Designing a minibinder against an actinomycete ATPase domain

The chemical problem at this site is a mixed surface. Along one target helix, arginines lie among threonines and nonpolar side chains, with a strand and a loop close by. A binder must cover the greasy parts without leaving charged or polar groups stranded from water. The target is the ATP-binding region ATPase domain protein from Actinomycetes, and the binder has 82 residues.

Target: MTTLQNEAGRSASRRCADEAQTLLPLRWPEKPAFDWSTSLLANEAAGPNARVRTRTWLTIGHWHGNVDIAARVTDKLVDNAVKHGKISAPARIPLRMAVIPETHELMIEVDDASPDFPGFNEVAKQSGEVRGTPTGLWWVAHYRGRLSWDVKSVDGETVGKTVQAILPVT

Starting binder: MIDYRKFFKELENSPNGKNLPKLLDDVAKIFEDPDITWYKNPKIYKKHYEEQKKIYIKYMGDKDEEKIDKLFEIMIEFAFGD

A model of the two together, with the target as the first chain:
Amino acid sequence: MTTLQNEAGRSASRRCADEAQTLLPLRWPEKPAFDWSTSLLANEAAGPNARVRTRTWLTIGHWHGNVDIAARVTDKLVDNAVKHGKISAPARIPLRMAVIPETHELMIEVDDASPDFPGFNEVAKQSGEVRGTPTGLWWVAHYRGRLSWDVKSVDGETVGKTVQAILPVT
Amino acid sequence: MIDYRKFFKELENSPNGKNLPKLLDDVAKIFEDPDITWYKNPKIYKKHYEEQKKIYIKYMGDKDEEKIDKLFEIMIEFAFGD
């Protein structure tokens, strides 16, 4: 245990979060080693589009992790936004990535218009035993990543959510 | 099979490598087709592939055309295979 906040300050409210491996999204790095952002038309081709572009951009960005895995995870994050995020073309899905300079991990964020994430705890703790999850986001935990989310607010109004995945280099 | 990382590293290090980000921005516009069947329709996707190829040749020259063709075969499998 760590500090004067050890046992008592362990945030006992996070029993589900402890089971899910994840909490709220981490902050965007101020000086990423690489970053890329875009917005995608929210149609059924958005995931495959994001997958191909992610592969290319992470390759020229020299990310040292498994670019194919990252591209497939990005596809699933975008697919989730299209299928469950209450957003459709001509609306656009923001997608952004950053390589964290201290750890070299890849941070991926996707926004949608749904302010909730039913089933998050189940999805976040899956490790490859899948019976057909609706979101496909079990891939994040399968690849030892960290899945998290928070409500997105603009000028005090809830407009949706941000889903964040952090992928290790190895 | 073409080595994807090696292909782009060679392009990046070539005399035209500084054009790569602009090339990718131009290619991205092709994926903005509002006809949502482009992804599922091989005829439309083949047209998009030819447009992408023209953009690659515009920025990189045509001496690598065969490598570009093989790259796009891999990209098509990646887009449709999963």
């Amino acid at each position: 245990m760590t500090t004067l906040q050890n046992e008592a300050g362990r945030s006992a409210s996070r029993r589900c979060a402890d089971e899910a491996q994840t909490l709220l999204p981490l902050r965007w790095p101020e000086k990423p080693a690489f970053d890329w952002s875009t917005s995608l038309l929210a149609n059924e081709a958005a995931g495959p589009n994001a997958r191909v572009r992610t592969r290319t951009w992470l390759t020229i960005g020299h990310w040292h992790g498994n670019v194919d895995i990252a591209a497939r995870v990005t596809d699933k994050l975008v697919d989730n936004a299209v299928k469950h995020g209450k957003i459709s073309a001509p609306a656009r899905i923001p997608l952004r990535m950053a390589v964290i300079p201290e750890t070299h991990e890849l941070m991926i964020e996707v926004d949608d218009a749904s302010p909730d994430f039913p089933g998050f705890n189940e999805v976040a703790k899956q490790s490859g035993e899948v019976r057909g999850t609706p979101t496909g986001l079990w891939w994040v935990a399968h690849y030892r990543g960290r899945l998290s989310w928070d409500v997105k607010s603009v000028d005090g109004e809830t407009v949706g959510k941000t889903v964040q995945a952090i992928l290790p280099v190895t | 099979m073409i080595d994807y990382r090696k292909f782009f590293k060679e392009l990046e290090n070539s005399p035209n490598g500084k054009n790569l980000p602009k090339l990718l921005d131009d290619v991205a516009k092709i994926f903005e087709d509002p006809d949502i069947t482009w992804y599922k329709n091989p005829k439309i996707y083949k047209k998009h592939y030819e447009e992408q190829k023209k953009i690659y040749i515009k920025y990189m020259g045509d001496k690598d055309e065969e490598k570009i063709d093989k790259l796009f075969e891999i990209m098509i499998e990646f887009a449709f295979g999963d």

All structures and outcomes here are computed, so each change in binding is a prediction and not a measurement. Each variant is built on and compared with the baseline, the best design so far. Changes always refer to binder residues.

1. Q: What does F8Q/I74D do to the starting design? A: It is predicted to be highly damaging, and no reliable binding pose emerges. In the baseline, F8 of helix 1 lies against the target's T56, T59 and I60, while I74 of helix 4 only grazes target R55. Both changes turn hydrophobic side chains polar, which could spoil the interface or the binder's own packing. Their effects cannot be separated, and the baseline stays.

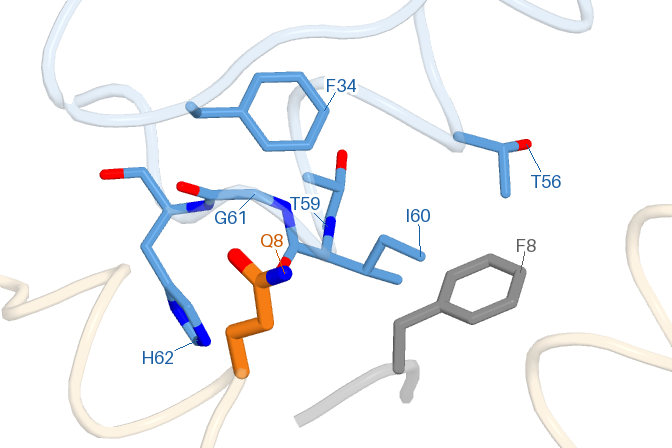
F8Q near target T56, T59 and I60, with the variant overlaid on the earlier pose; in the close-ups, old side chains are gray, new ones orange and target residues blue. These views use one predicted model apiece and draw its polar contacts as dashes; the text counts only contacts that most of the models share.

2. Q: How does D25E/F80L fare? A: It is predicted to improve binding and becomes the baseline. D25 of helix 2 brushed target W57, and E25 has no persistent partner. Position 80, in helix 4, only skims target R51 with either side chain, and binder D82 loses its salt bridge to target R72. These contacts do not explain the gain.

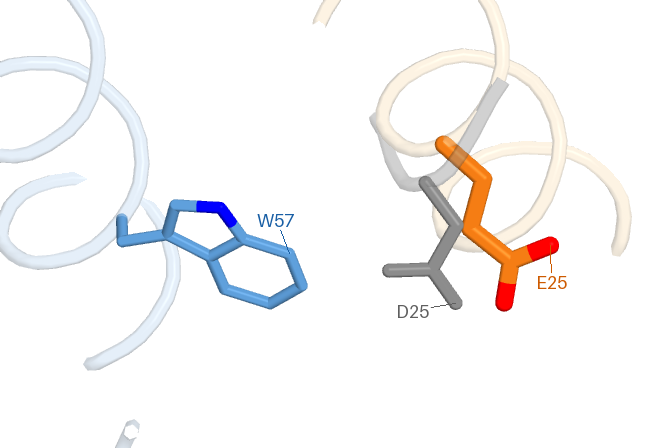
D25E beside target W57.

3. Q: What follows from A28N/E32Y, both in helix 2? A: The pair is predicted to be strongly deleterious and is dropped. A28 sat at the edge of target R53, and E32 formed a salt bridge with target R92. Tyrosine removes that charge, and asparagine may crowd a spot that suited alanine. With no trustworthy pose for the variant, either explanation remains an inference.

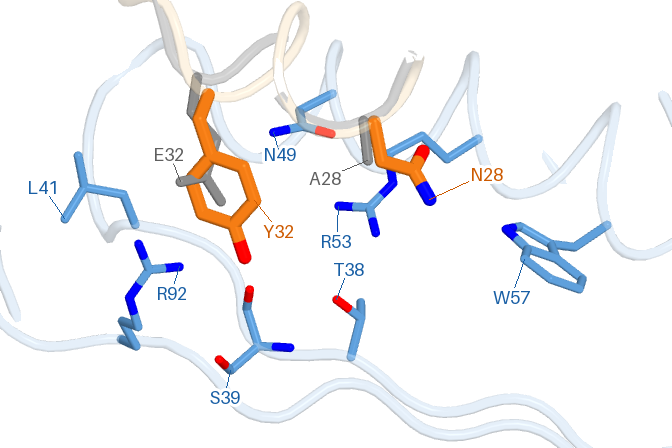
A28N/E32Y overlaid on the earlier pose, near target L41, N49, R53 and R92.

4. Q: What is the effect of N19F? A: It is predicted to be neutral, so N19 stays. Neither side chain at this helix 2 position keeps in contact with the target. An aromatic ring presumably adds little when it has no target surface to cover.

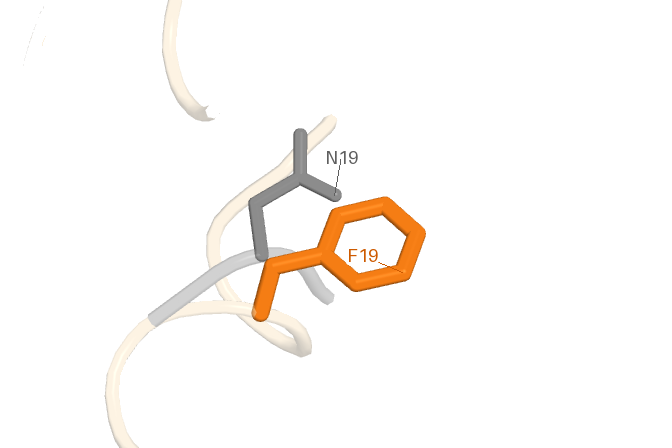
N19F, with no target residue near enough to be drawn.

5. Q: How does L20F/E32R compare with the baseline? A: This variant is predicted to bind far more weakly and is discarded. L20 of helix 2 rested against target I60, and E32 paired with target R92. The variant cannot be placed with confidence. Reversing the charge beside an arginine could cause repulsion, though the bulkier ring at position 20 may also contribute.

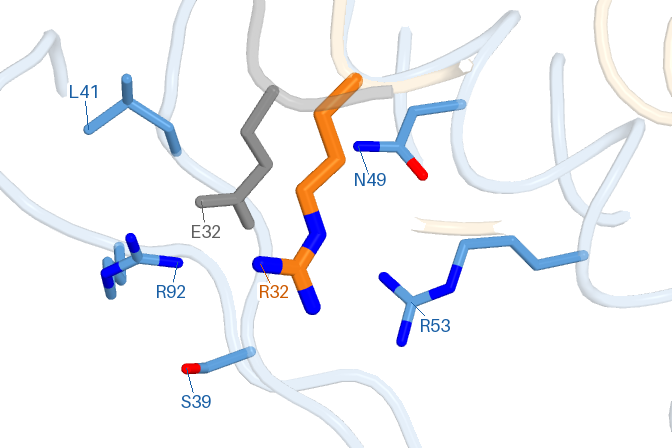
E32R overlaid on the earlier pose, near target L41, R53 and R92.

6. Q: What comes of E12M/F31I? A: It is predicted to impair binding, and the baseline stands. In helix 1, M12 trades the glutamate's hydrogen bond to target H62 for nonpolar contact with I60 and H62. In helix 2, I31 keeps the backbone hydrogen bond to target N49 and still meets R53, but no longer reaches V52 as the ring did. Binder W38 also leaves target P48, and binder A79 loses its backbone bond to target R51. The new methionine contact apparently does not offset these losses.

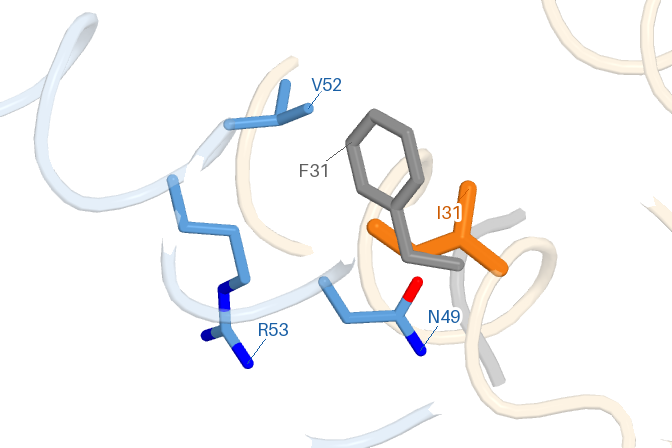
F31I among target N49, V52 and R53.

7. Q: What happens with L24I/W38Y? A: The prediction is severely damaging, with no dependable pose, so neither change is kept. L24 of helix 2 nestled against target T56, W57 and I60, while loop residue W38 covered target A45, P48 and N49. Isoleucine branches closer to the backbone than leucine, and tyrosine is smaller than tryptophan. Either could disturb a close fit, however conservative it looks.

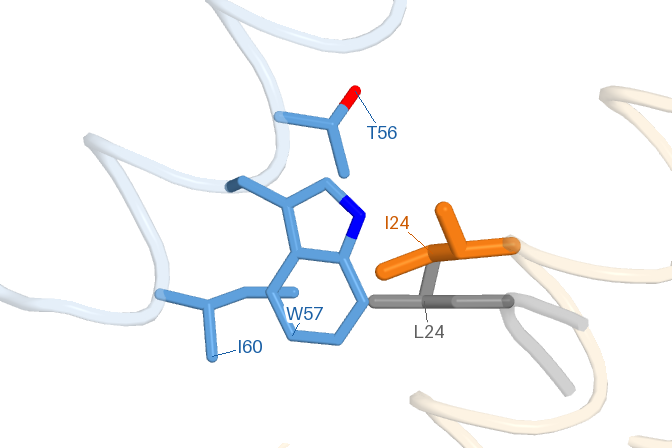
L24I beside target T56, W57 and I60.

8. Q: Where does Y4Q/F31V leave the design? A: It is predicted to be deleterious and is set aside. Q4 in helix 1 hydrogen-bonds to target R55 and T56 but gives up the tyrosine's contact with T59. V31 merely grazes target N49, losing the backbone bond and the contacts with V52 and R53. Binder W38 slips off target P48 and N49, although binder E32 gains a salt bridge to target R53. New polar bonds seem not to repay the lost packing.

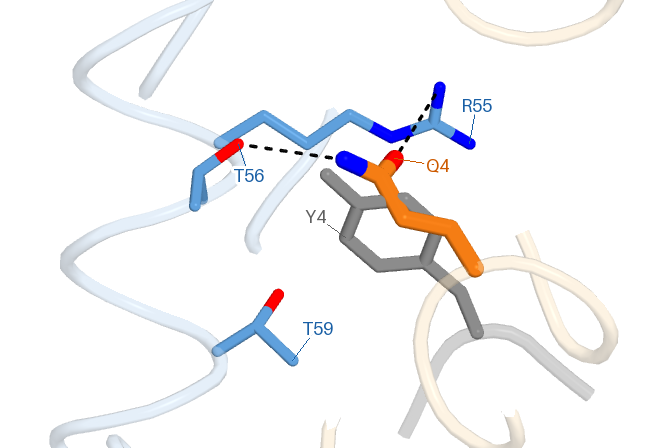
Y4Q beside target R55, T56 and T59.

9. Q: What does L20Q/E32L do? A: It is predicted to impair binding greatly, and the baseline is retained. No credible pose is found. Glutamine puts a polar group where leucine met target I60, and leucine at 32 cannot form a salt bridge with target R92. Loss of E32 is a recurring suspect, but it has always come with another change.

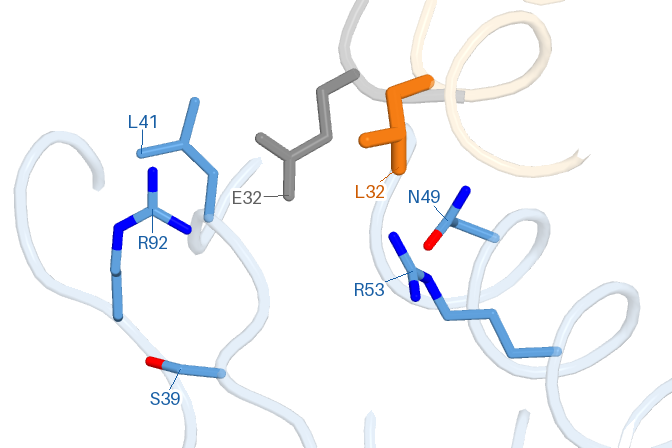
E32L overlaid on the earlier pose, near target L41, R53 and R92.

10. Q: How does L20V fare by itself? A: It is predicted to be tolerated, with no clear gain, so L20 remains. Valine still reaches target I60, although binder W38 loses touch with target P48. A smaller aliphatic side chain appears sufficient here.

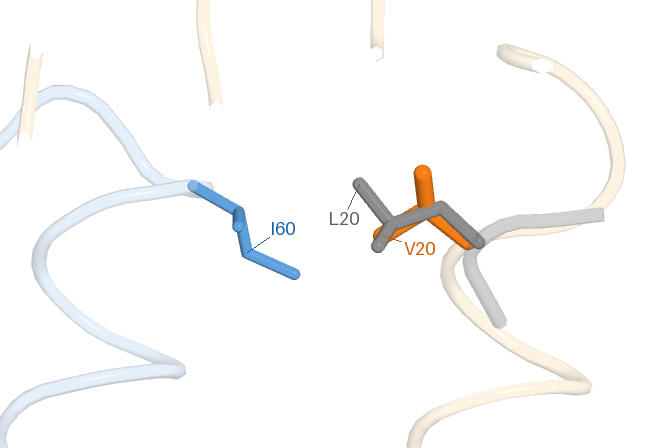
L20V beside target I60.

11. Q: What is the result of Y4F? A: The change is predicted to be neutral and is not adopted. Phenylalanine cannot make the tyrosine's hydrogen bond to target T56, but its ring lies along R55, T56 and T59. The hydroxyl therefore seems dispensable while the ring remains.

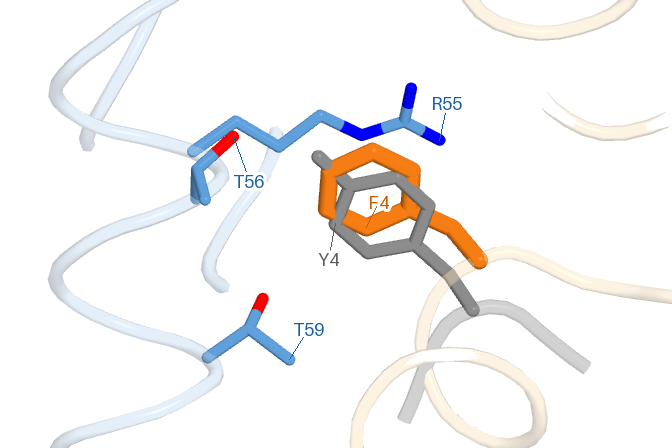
Y4F beside target R55, T56 and T59.

12. Q: What does L24F/M75Y bring? A: The pair is predicted to be advantageous and becomes the baseline. The pose shifts. F24 keeps the leucine's contacts with target T56 and I60 but leaves W57. In helix 4, where M75 only brushed target R55, Y75 lies against V52 and hydrogen-bonds to T56. Binder P21 now meets target W57, and binder E25 gains a hydrogen bond to W57 and a salt bridge to R53. In exchange, binder Y4 loses its contact with target R55 and its bond to T56, and binder E12 its bond to H62. Tyrosine plausibly suits the mixed valine and threonine surface, but neither change can be credited alone.

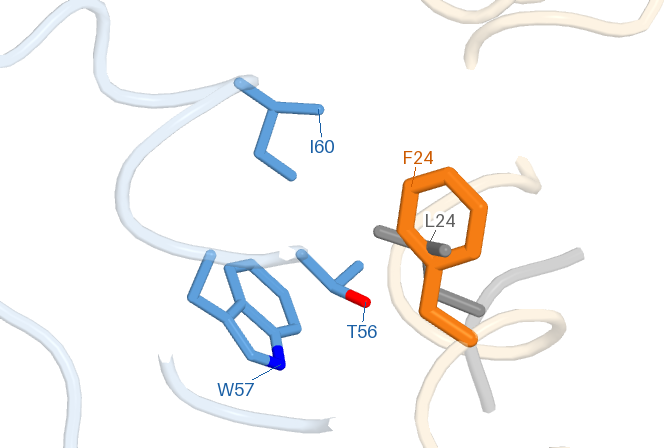
L24F near target T56, W57 and I60.

13. Q: How does E32I/I36L perform? A: It is predicted to bind much more weakly and is not kept. E32 now had salt bridges to target R53 and R92 and a backbone hydrogen bond to N43, whereas I32 only skims A45, N49 and R53. In the loop, L36 keeps contact with target A45 and adds P48, and binder E77 gains a backbone bond to target R55. Losing the acid between the arginines is the likeliest cause.

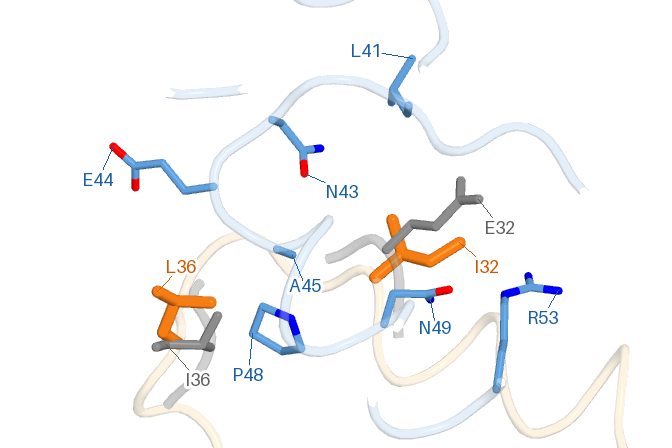
E32I/I36L near target N43, A45, P48, N49 and R53.

14. Q: What about P34L/D82W, both in loops? A: The prediction is deleterious, so the baseline holds. P34 lightly touched target N43, E44 and A45, and L34 brushes only A45. D82 grazed target R55, whereas W82 lies against R51 and makes a backbone bond to R72. Binder F78 gains contact with target T56, but binder F31 leaves target V52 and binder I36 leaves A45. The gains at the tail may come at the cost of fit elsewhere.

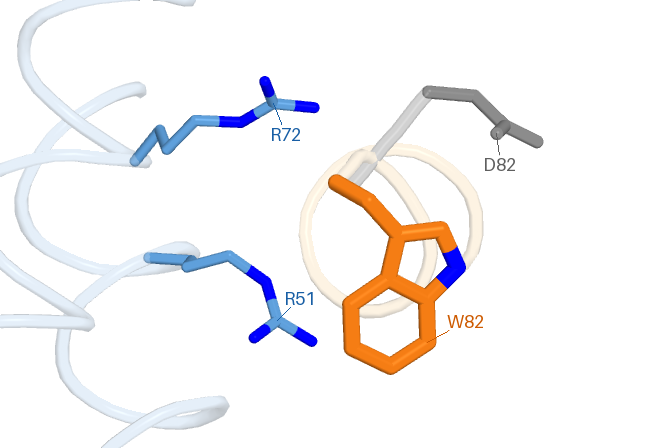
D82W near target R51 and R72, with the old binder overlaid on the new pose.

15. Q: What does L80F do? A: It is predicted to be highly beneficial and is carried forward. L80 only skimmed target R51, whereas F80 settles against P48, and aromatic rings often pair well with proline. Binder E32 adds contact with target L41, while binder E25 lets go of W57. This restores the residue removed in variant 2, when it had little target contact, so its value probably depends on the shifted pose.

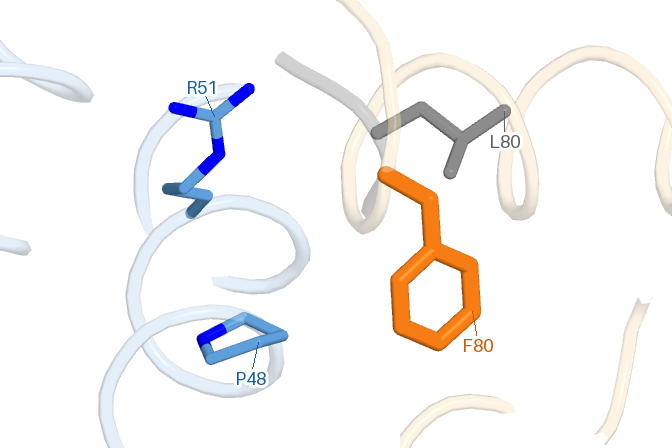
L80F near target P48 and R51.

Variant 15 is the best design overall. It differs from the start by L24F/D25E/M75Y, has a confidently modelled interface, and is predicted to bind far more tightly.

Final binder: MIDYRKFFKELENSPNGKNLPKLFEDVAKIFEDPDITWYKNPKIYKKHYEEQKKIYIKYMGDKDEEKIDKLFEIYIEFAFGD

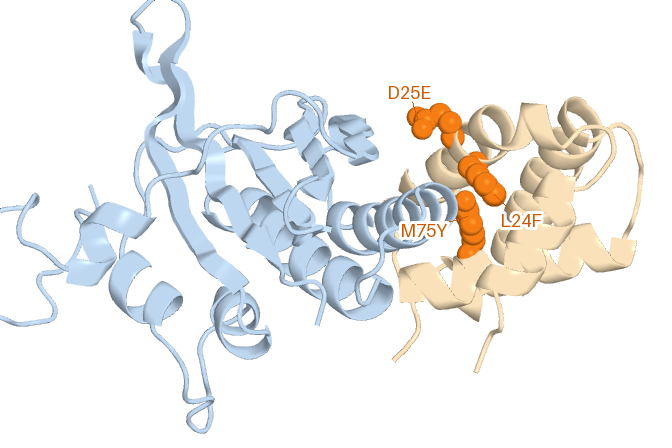
The final complex, with the target pale blue, the binder pale orange and side chains that differ from the start as orange spheres.

The predictions favor aromatic cover along the target's helical surface. Binder F8 and F24 meet target T56 and I60, F31 and F78 meet V52, and F80 meets P48. Binder Y75 offers both a ring for target V52 and a hydroxyl for T56. Smaller nonpolar residues fill out the interface, with binder P21 at target W57 and binder I36 at target A45. Backbone hydrogen bonds tie binder A28 and F31 to target N49, and binder F78 and A79 to target R51.

They also favor acids facing the arginines: binder E25 at target R53, and binder E32 between R53 and R92. Every variant lacking E32 is predicted to be far worse, although each carries a second change. On the same paired evidence, it is best to avoid shrinking F31 or making F8 polar. In the earlier pose, phenylalanine at binder position 4 and valine at 20 are tolerated, while a ring at 19, out of the target's reach, brings no predicted gain.